Editing a minibinder against a YhcU family protein

The binder covers a mostly helical surface of a YhcU family protein from Bacillaceae. Along it, the target's polar Q67, Q70 and E74 lie beside its hydrophobic A71, I72, F75 and F78, which a 70-residue minibinder meets with its third and fourth helices.

Target sequence: MKTVYAATEEQKQYIHSLIEQFYTCIFPKYFTDDEIETFQSLGVLQFEASTYDGTLKEAFTIISALQSLQAIIEFVSFHHRSAHYEQLFQRNIEQLEQHGISFPLTLEHFLHQRDEYVSMYMKPIHAWVM

Starting binder: MSIEELIEEVREEGRKFAEIVEEGIELVERIEDREKAARLLRVGIKYAGINRLSAELFRESARDILEEEQ

All structures and outcomes here are computed predictions, with no experimental check. Each mutant is compared with the parent sequence, meaning the best design so far. Edits are always in the binder.

The first mutant is I50->Y, in helix 3, where the isoleucine rests against target Q67. It scores above the start and becomes the parent sequence. The tyrosine keeps that contact and hydrogen-bonds to target Q70, so its hydroxyl probably suits this polar patch. Binder N51 also gains a hydrogen bond to target S68, and binder L53 meets target I72.

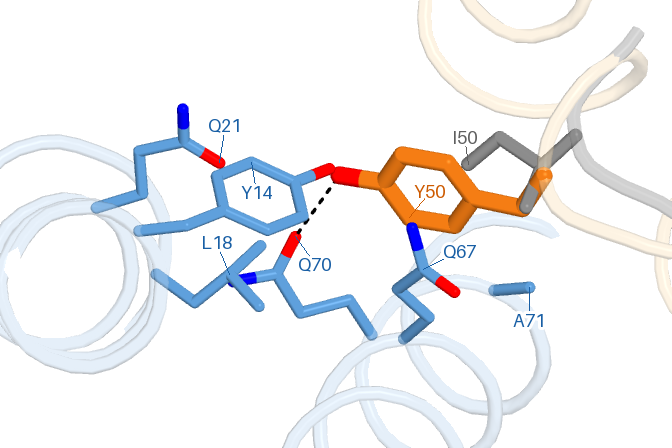
I50->Y near target Q21, Q67 and Q70, with the old side chain gray, the new one orange and target residues blue. Each close-up shows one of several predicted models, with close polar atoms joined by dashes; the description keeps to bonds found in a majority of the models.

Next come Y50->M, N51->I and E68->N, replacing residues that hydrogen-bond to target Q70, S68 and H80, respectively. The set is predicted to be very harmful, and no reliable binding arrangement emerges. Methionine and isoleucine cannot reproduce those bonds, which may contribute, but no edit is isolated.

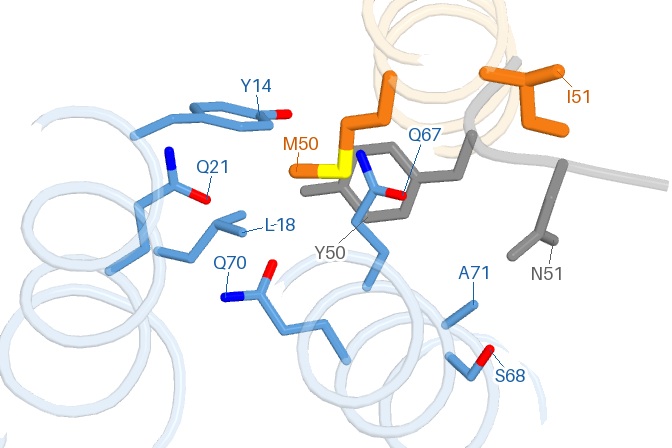
Y50->M and N51->I near target Q67, S68 and Q70.

F58->R replaces a helix 4 ring that lies against target F75. This mutant scores far below the parent sequence and cannot be placed with confidence. A charged group is probably a poor substitute in an aromatic contact.

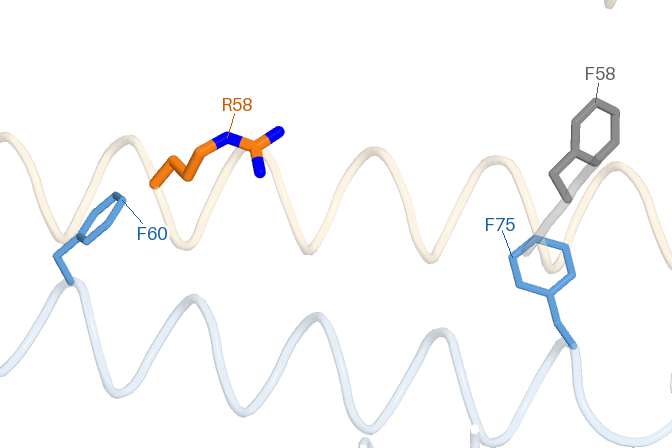
F58->R laid onto the earlier pose, with target F60 and F75.

Binder L57 nestles among target A71, I72, F75 and Y85. With L57->Q, the design is expected to be a much weaker binder. Its position becomes uncertain, plausibly because burying a polar amide in this hydrophobic patch is costly.

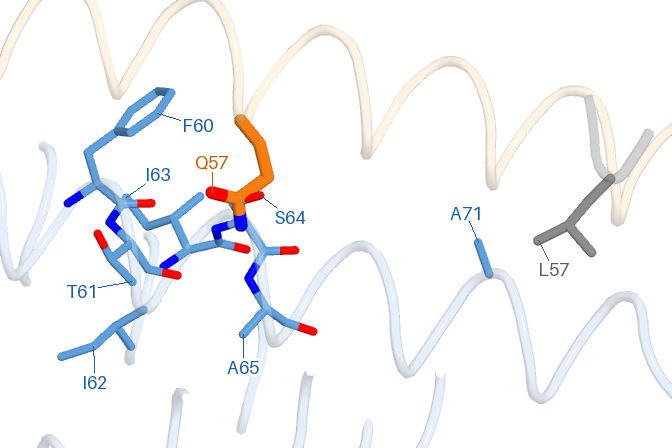
L57->Q overlaid on the earlier pose, with target F60, S64 and A71.

Another mutant combines Y47->V, Y50->F and L57->V. Binder Y47 spans target Q70, A71, E74 and F75, while the other two supply the bond to target Q70 and the leucine in the hydrophobic patch. The result scores far below the parent sequence, with no dependable complex. Two smaller side chains and a missing hydroxyl could each contribute.

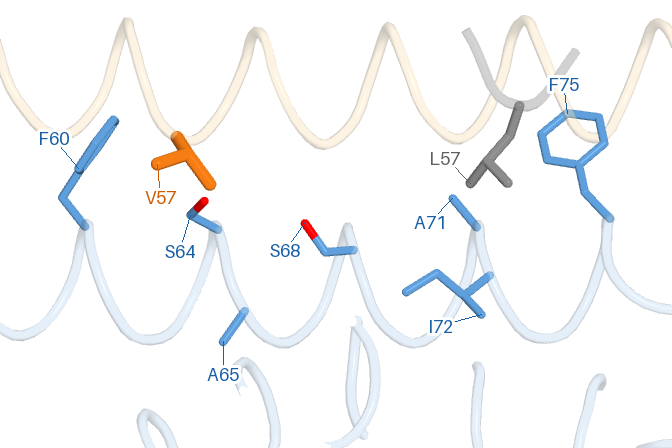
L57->V on the earlier pose, with target A71, I72 and F75.

L53->M, L57->Y and E68->T alter the leucine touching target I72 and L88, its neighbor in the hydrophobic patch, and the glutamate bonded to target H80. Together they are predicted to be very harmful, leaving the docking unresolved. Crowding is one possible cause and the loss of the glutamate's bond another.

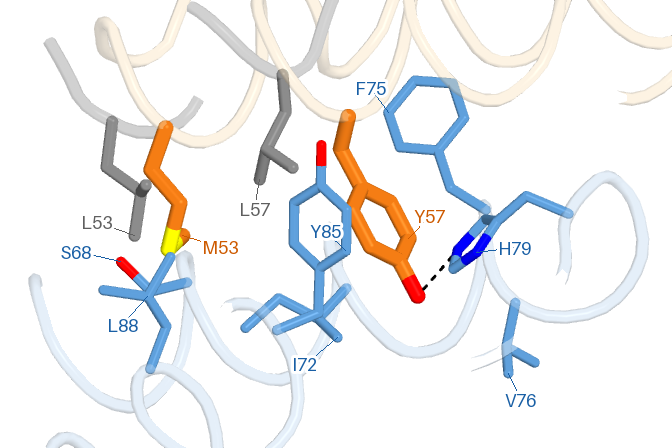
L57->Y and L53->M near target I72, F75, Y85 and L88.

L57->T alone changes the contact with target A71, I72, F75 and Y85. Much weaker binding is expected, and no convincing pose remains. Threonine is probably too short and polar to fill the leucine's space.

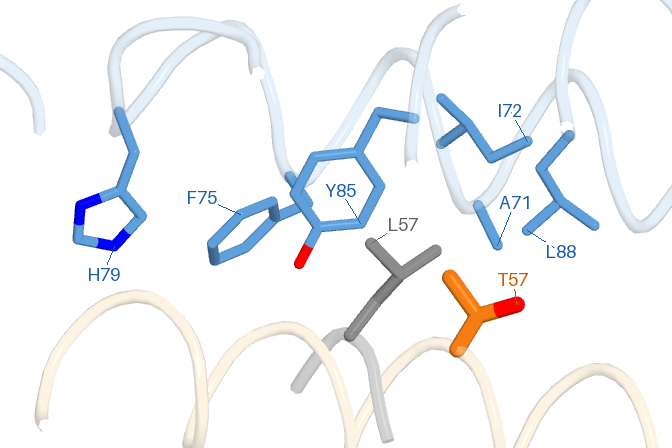
L57->T among target A71, I72, F75 and Y85.

L53->K swaps the leucine against target I72 and L88 for lysine. It scores far below the parent sequence. The new contacts cannot be trusted, but a charge likely fits badly between these nonpolar partners.

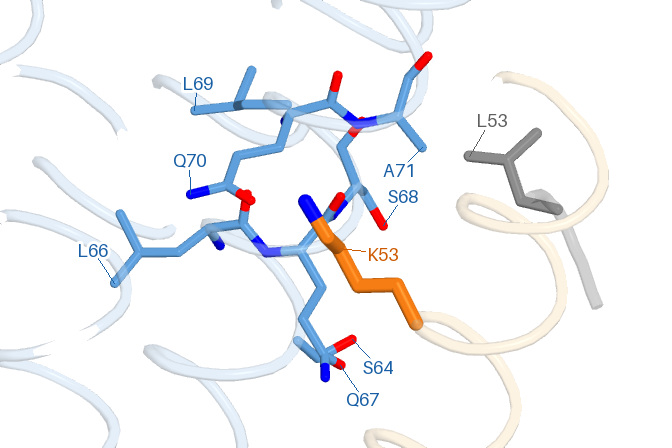
L53->K superimposed on the earlier pose, with target S64, Q67 and S68.

A38->V, S54->A and S61->A come together. Binder A38 has no lasting target contact, S54 grazes target A71 and F75, and binder S61 touches target F78 and hydrogen-bonds to target H79. The combination is predicted to be helpful, and all three edits are carried forward. The new A61 sits against target F78 and H79, while binder Y50 adds a hydrogen bond to target Q21 and packing against target Q70. Alanine's preference for helices may help, though the credit cannot be divided.

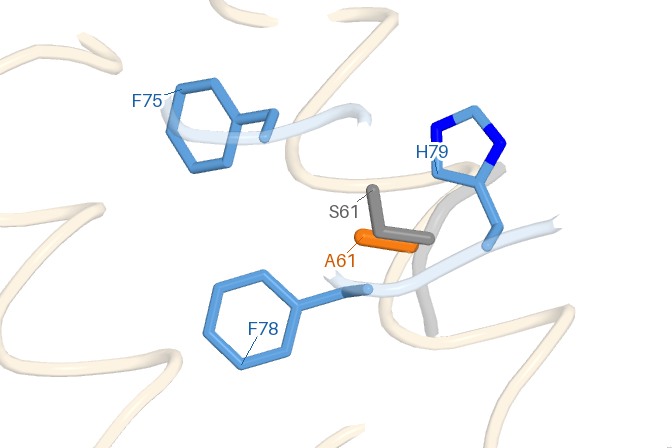
S61->A beside target F75, F78 and H79.

V10->L, R15->A and V21->I fall in the first two helices and their connecting loop, and none of the old residues steadily touches the target. This mutant scores far above the parent sequence and replaces it. The new residues make no steady contact either, so the interface does not explain the gain. Better packing within the binder is one possibility.

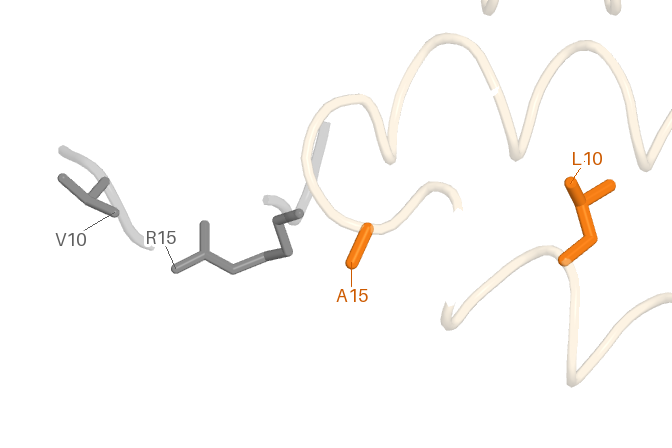
V10->L and R15->A, with the old binder laid onto the new pose and no target residue close enough to draw.

In L40->H, R42->K and A54->R, the leucine lies against target F75 and F78, the arginine has no regular target partner, and the alanine brushes target A71 and F75. A much weaker binder is expected, with no settled placement. Histidine may spoil a hydrophobic contact, or the new arginine may lack room.

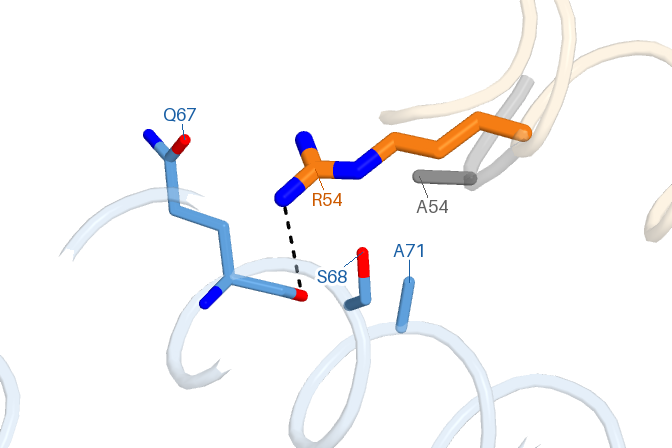
A54->R near target Q67, S68 and A71.

The next mutant carries E26->R, V43->I and A61->S. The glutamate has no steady target contact, the valine meets target E74, F75 and F78, and the alanine now only skims target F75, F78 and H79. These edits are predicted to be harmless but bring no clear gain, so they are not kept. Isoleucine retains the valine's partners, and serine hydrogen-bonds to target H79 and the backbone of target F75. Extra hydrogen bonds need not improve a design.

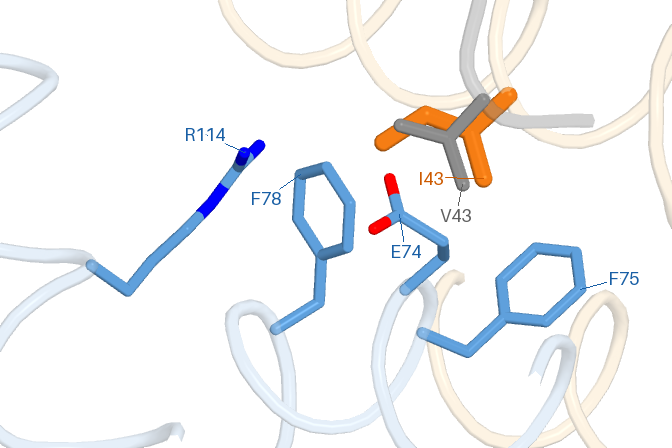
V43->I with target E74, F75 and F78.

A48->M, Y50->H and F58->V change an alanine lightly touching target F75, the tyrosine bonded to target Q21 and Q70, and the ring against target F75. The mutant scores far below the parent sequence and has no reliable pose. Added bulk at 48, shorter reach at 50 and lost aromatic packing at 58 are all candidate causes.

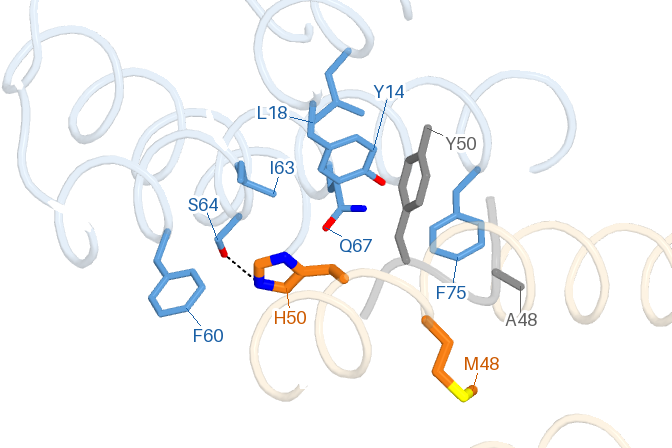
Y50->H and A48->M with target Y14, L18, Q67 and F75.

L57->W puts a large ring system where leucine meets target A71, I72, F75 and Y85. It is predicted to be harmful, though less so than the other edits at this position. Tryptophan keeps those partners, with a backbone hydrogen bond to target H79. Its hydrophobicity probably preserves the contact while its shape fits less well.

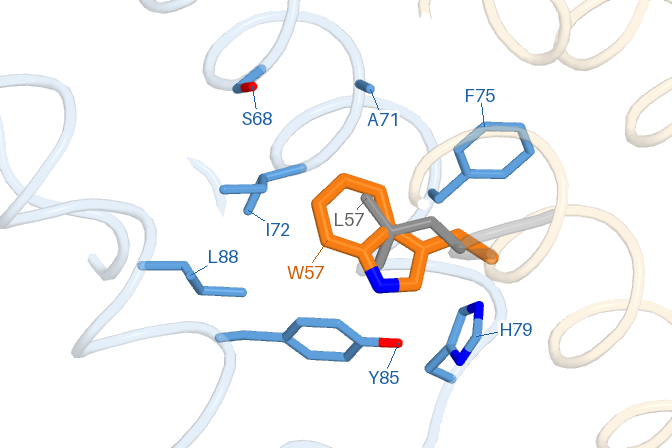
L57->W among target I72, F75, H79 and Y85.

K36->E reverses the charge of a helix 3 residue lying against target F78. Binding is expected to be much weaker. Glutamate still touches that ring, so the contacts alone do not explain the drop, although the negative charge may be unfavorable here.

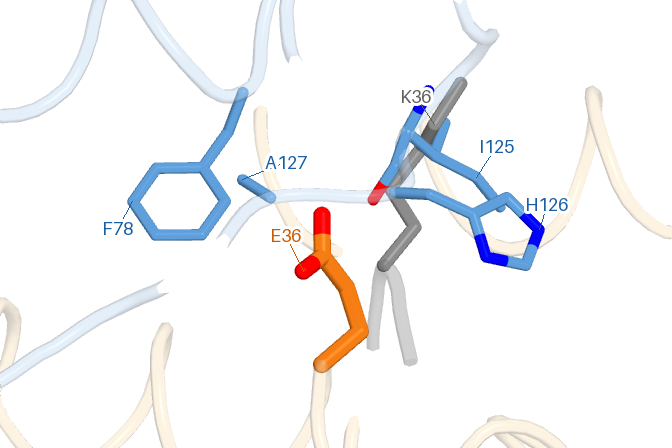
K36->E near target F78, I125 and H126.

L6->A shortens a helix 1 residue with no persistent target contact. It scores below the parent sequence. Alanine makes no such contact either, so the cost may lie in the binder's own packing.

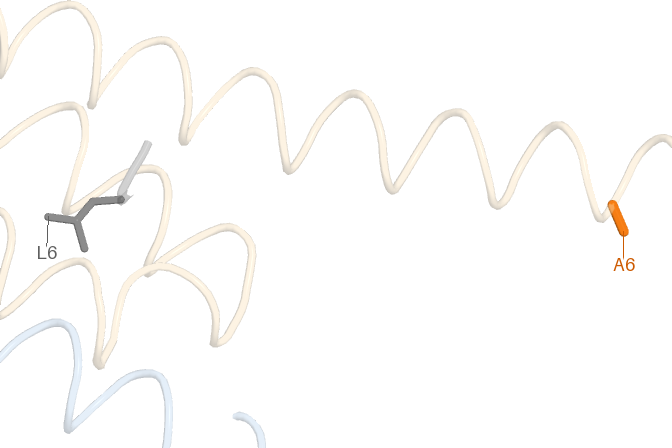
L6->A, with the old binder overlaid on the new pose and no target residue within drawing range.

L57->G removes the side chain facing target A71, I72, F75 and Y85. The edit is predicted to be very harmful, and the binding arrangement becomes uncertain. Glycine likely leaves the patch unfilled and loosens helix 4.

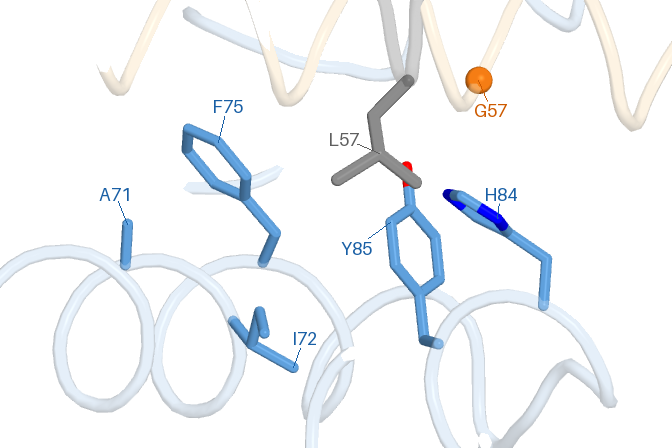
L57->G with target A71, I72, F75 and Y85.

The best design carries V10->L, R15->A, V21->I, A38->V, I50->Y, S54->A and S61->A. It scores far above the start, and its interface is predicted with confidence.

Final binder: MSIEELIEELREEGAKFAEIIEEGIELVERIEDREKAVRLLRVGIKYAGYNRLAAELFREAARDILEEEQ

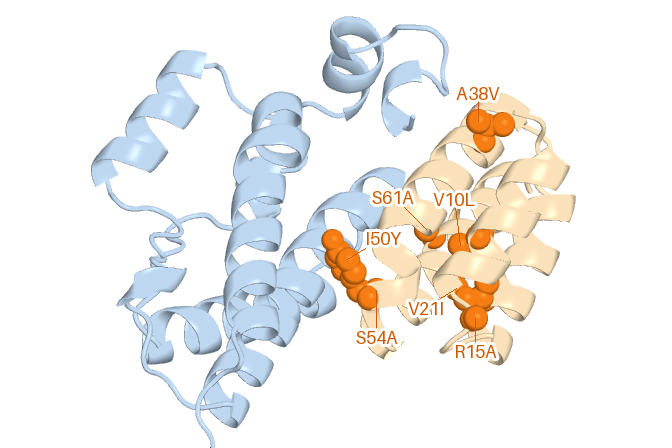
The final complex, with the target pale blue, the binder pale orange and side chains that differ from the start as orange spheres.

The predictions favor a hydrophobic binder face with polar contacts at its edges. Leucine at binder position 57, against target A71, I72, F75 and Y85, outperforms the smaller, polar and larger replacements tried. Binder L53 on target I72 and binder F58 on target F75 each fare far better than a positively charged substitute. Binder L40, V43 and Y47 also surround target F75, while binder K36, R39 and I65 cover target F78. Of these six, only K36 is tested alone, and glutamate there is strongly disfavored.

At the edges, the predictions favor tyrosine at binder position 50, reaching target Q21 and Q70. The final model also has hydrogen bonds from binder N51 to target S68 and from binder D64 to target H79. Away from the interface, they favor keeping binder L6 and the combination of L10, A15 and I21. The changes they most consistently disfavor are those that put charge, polarity or a gap into the hydrophobic center of the interface.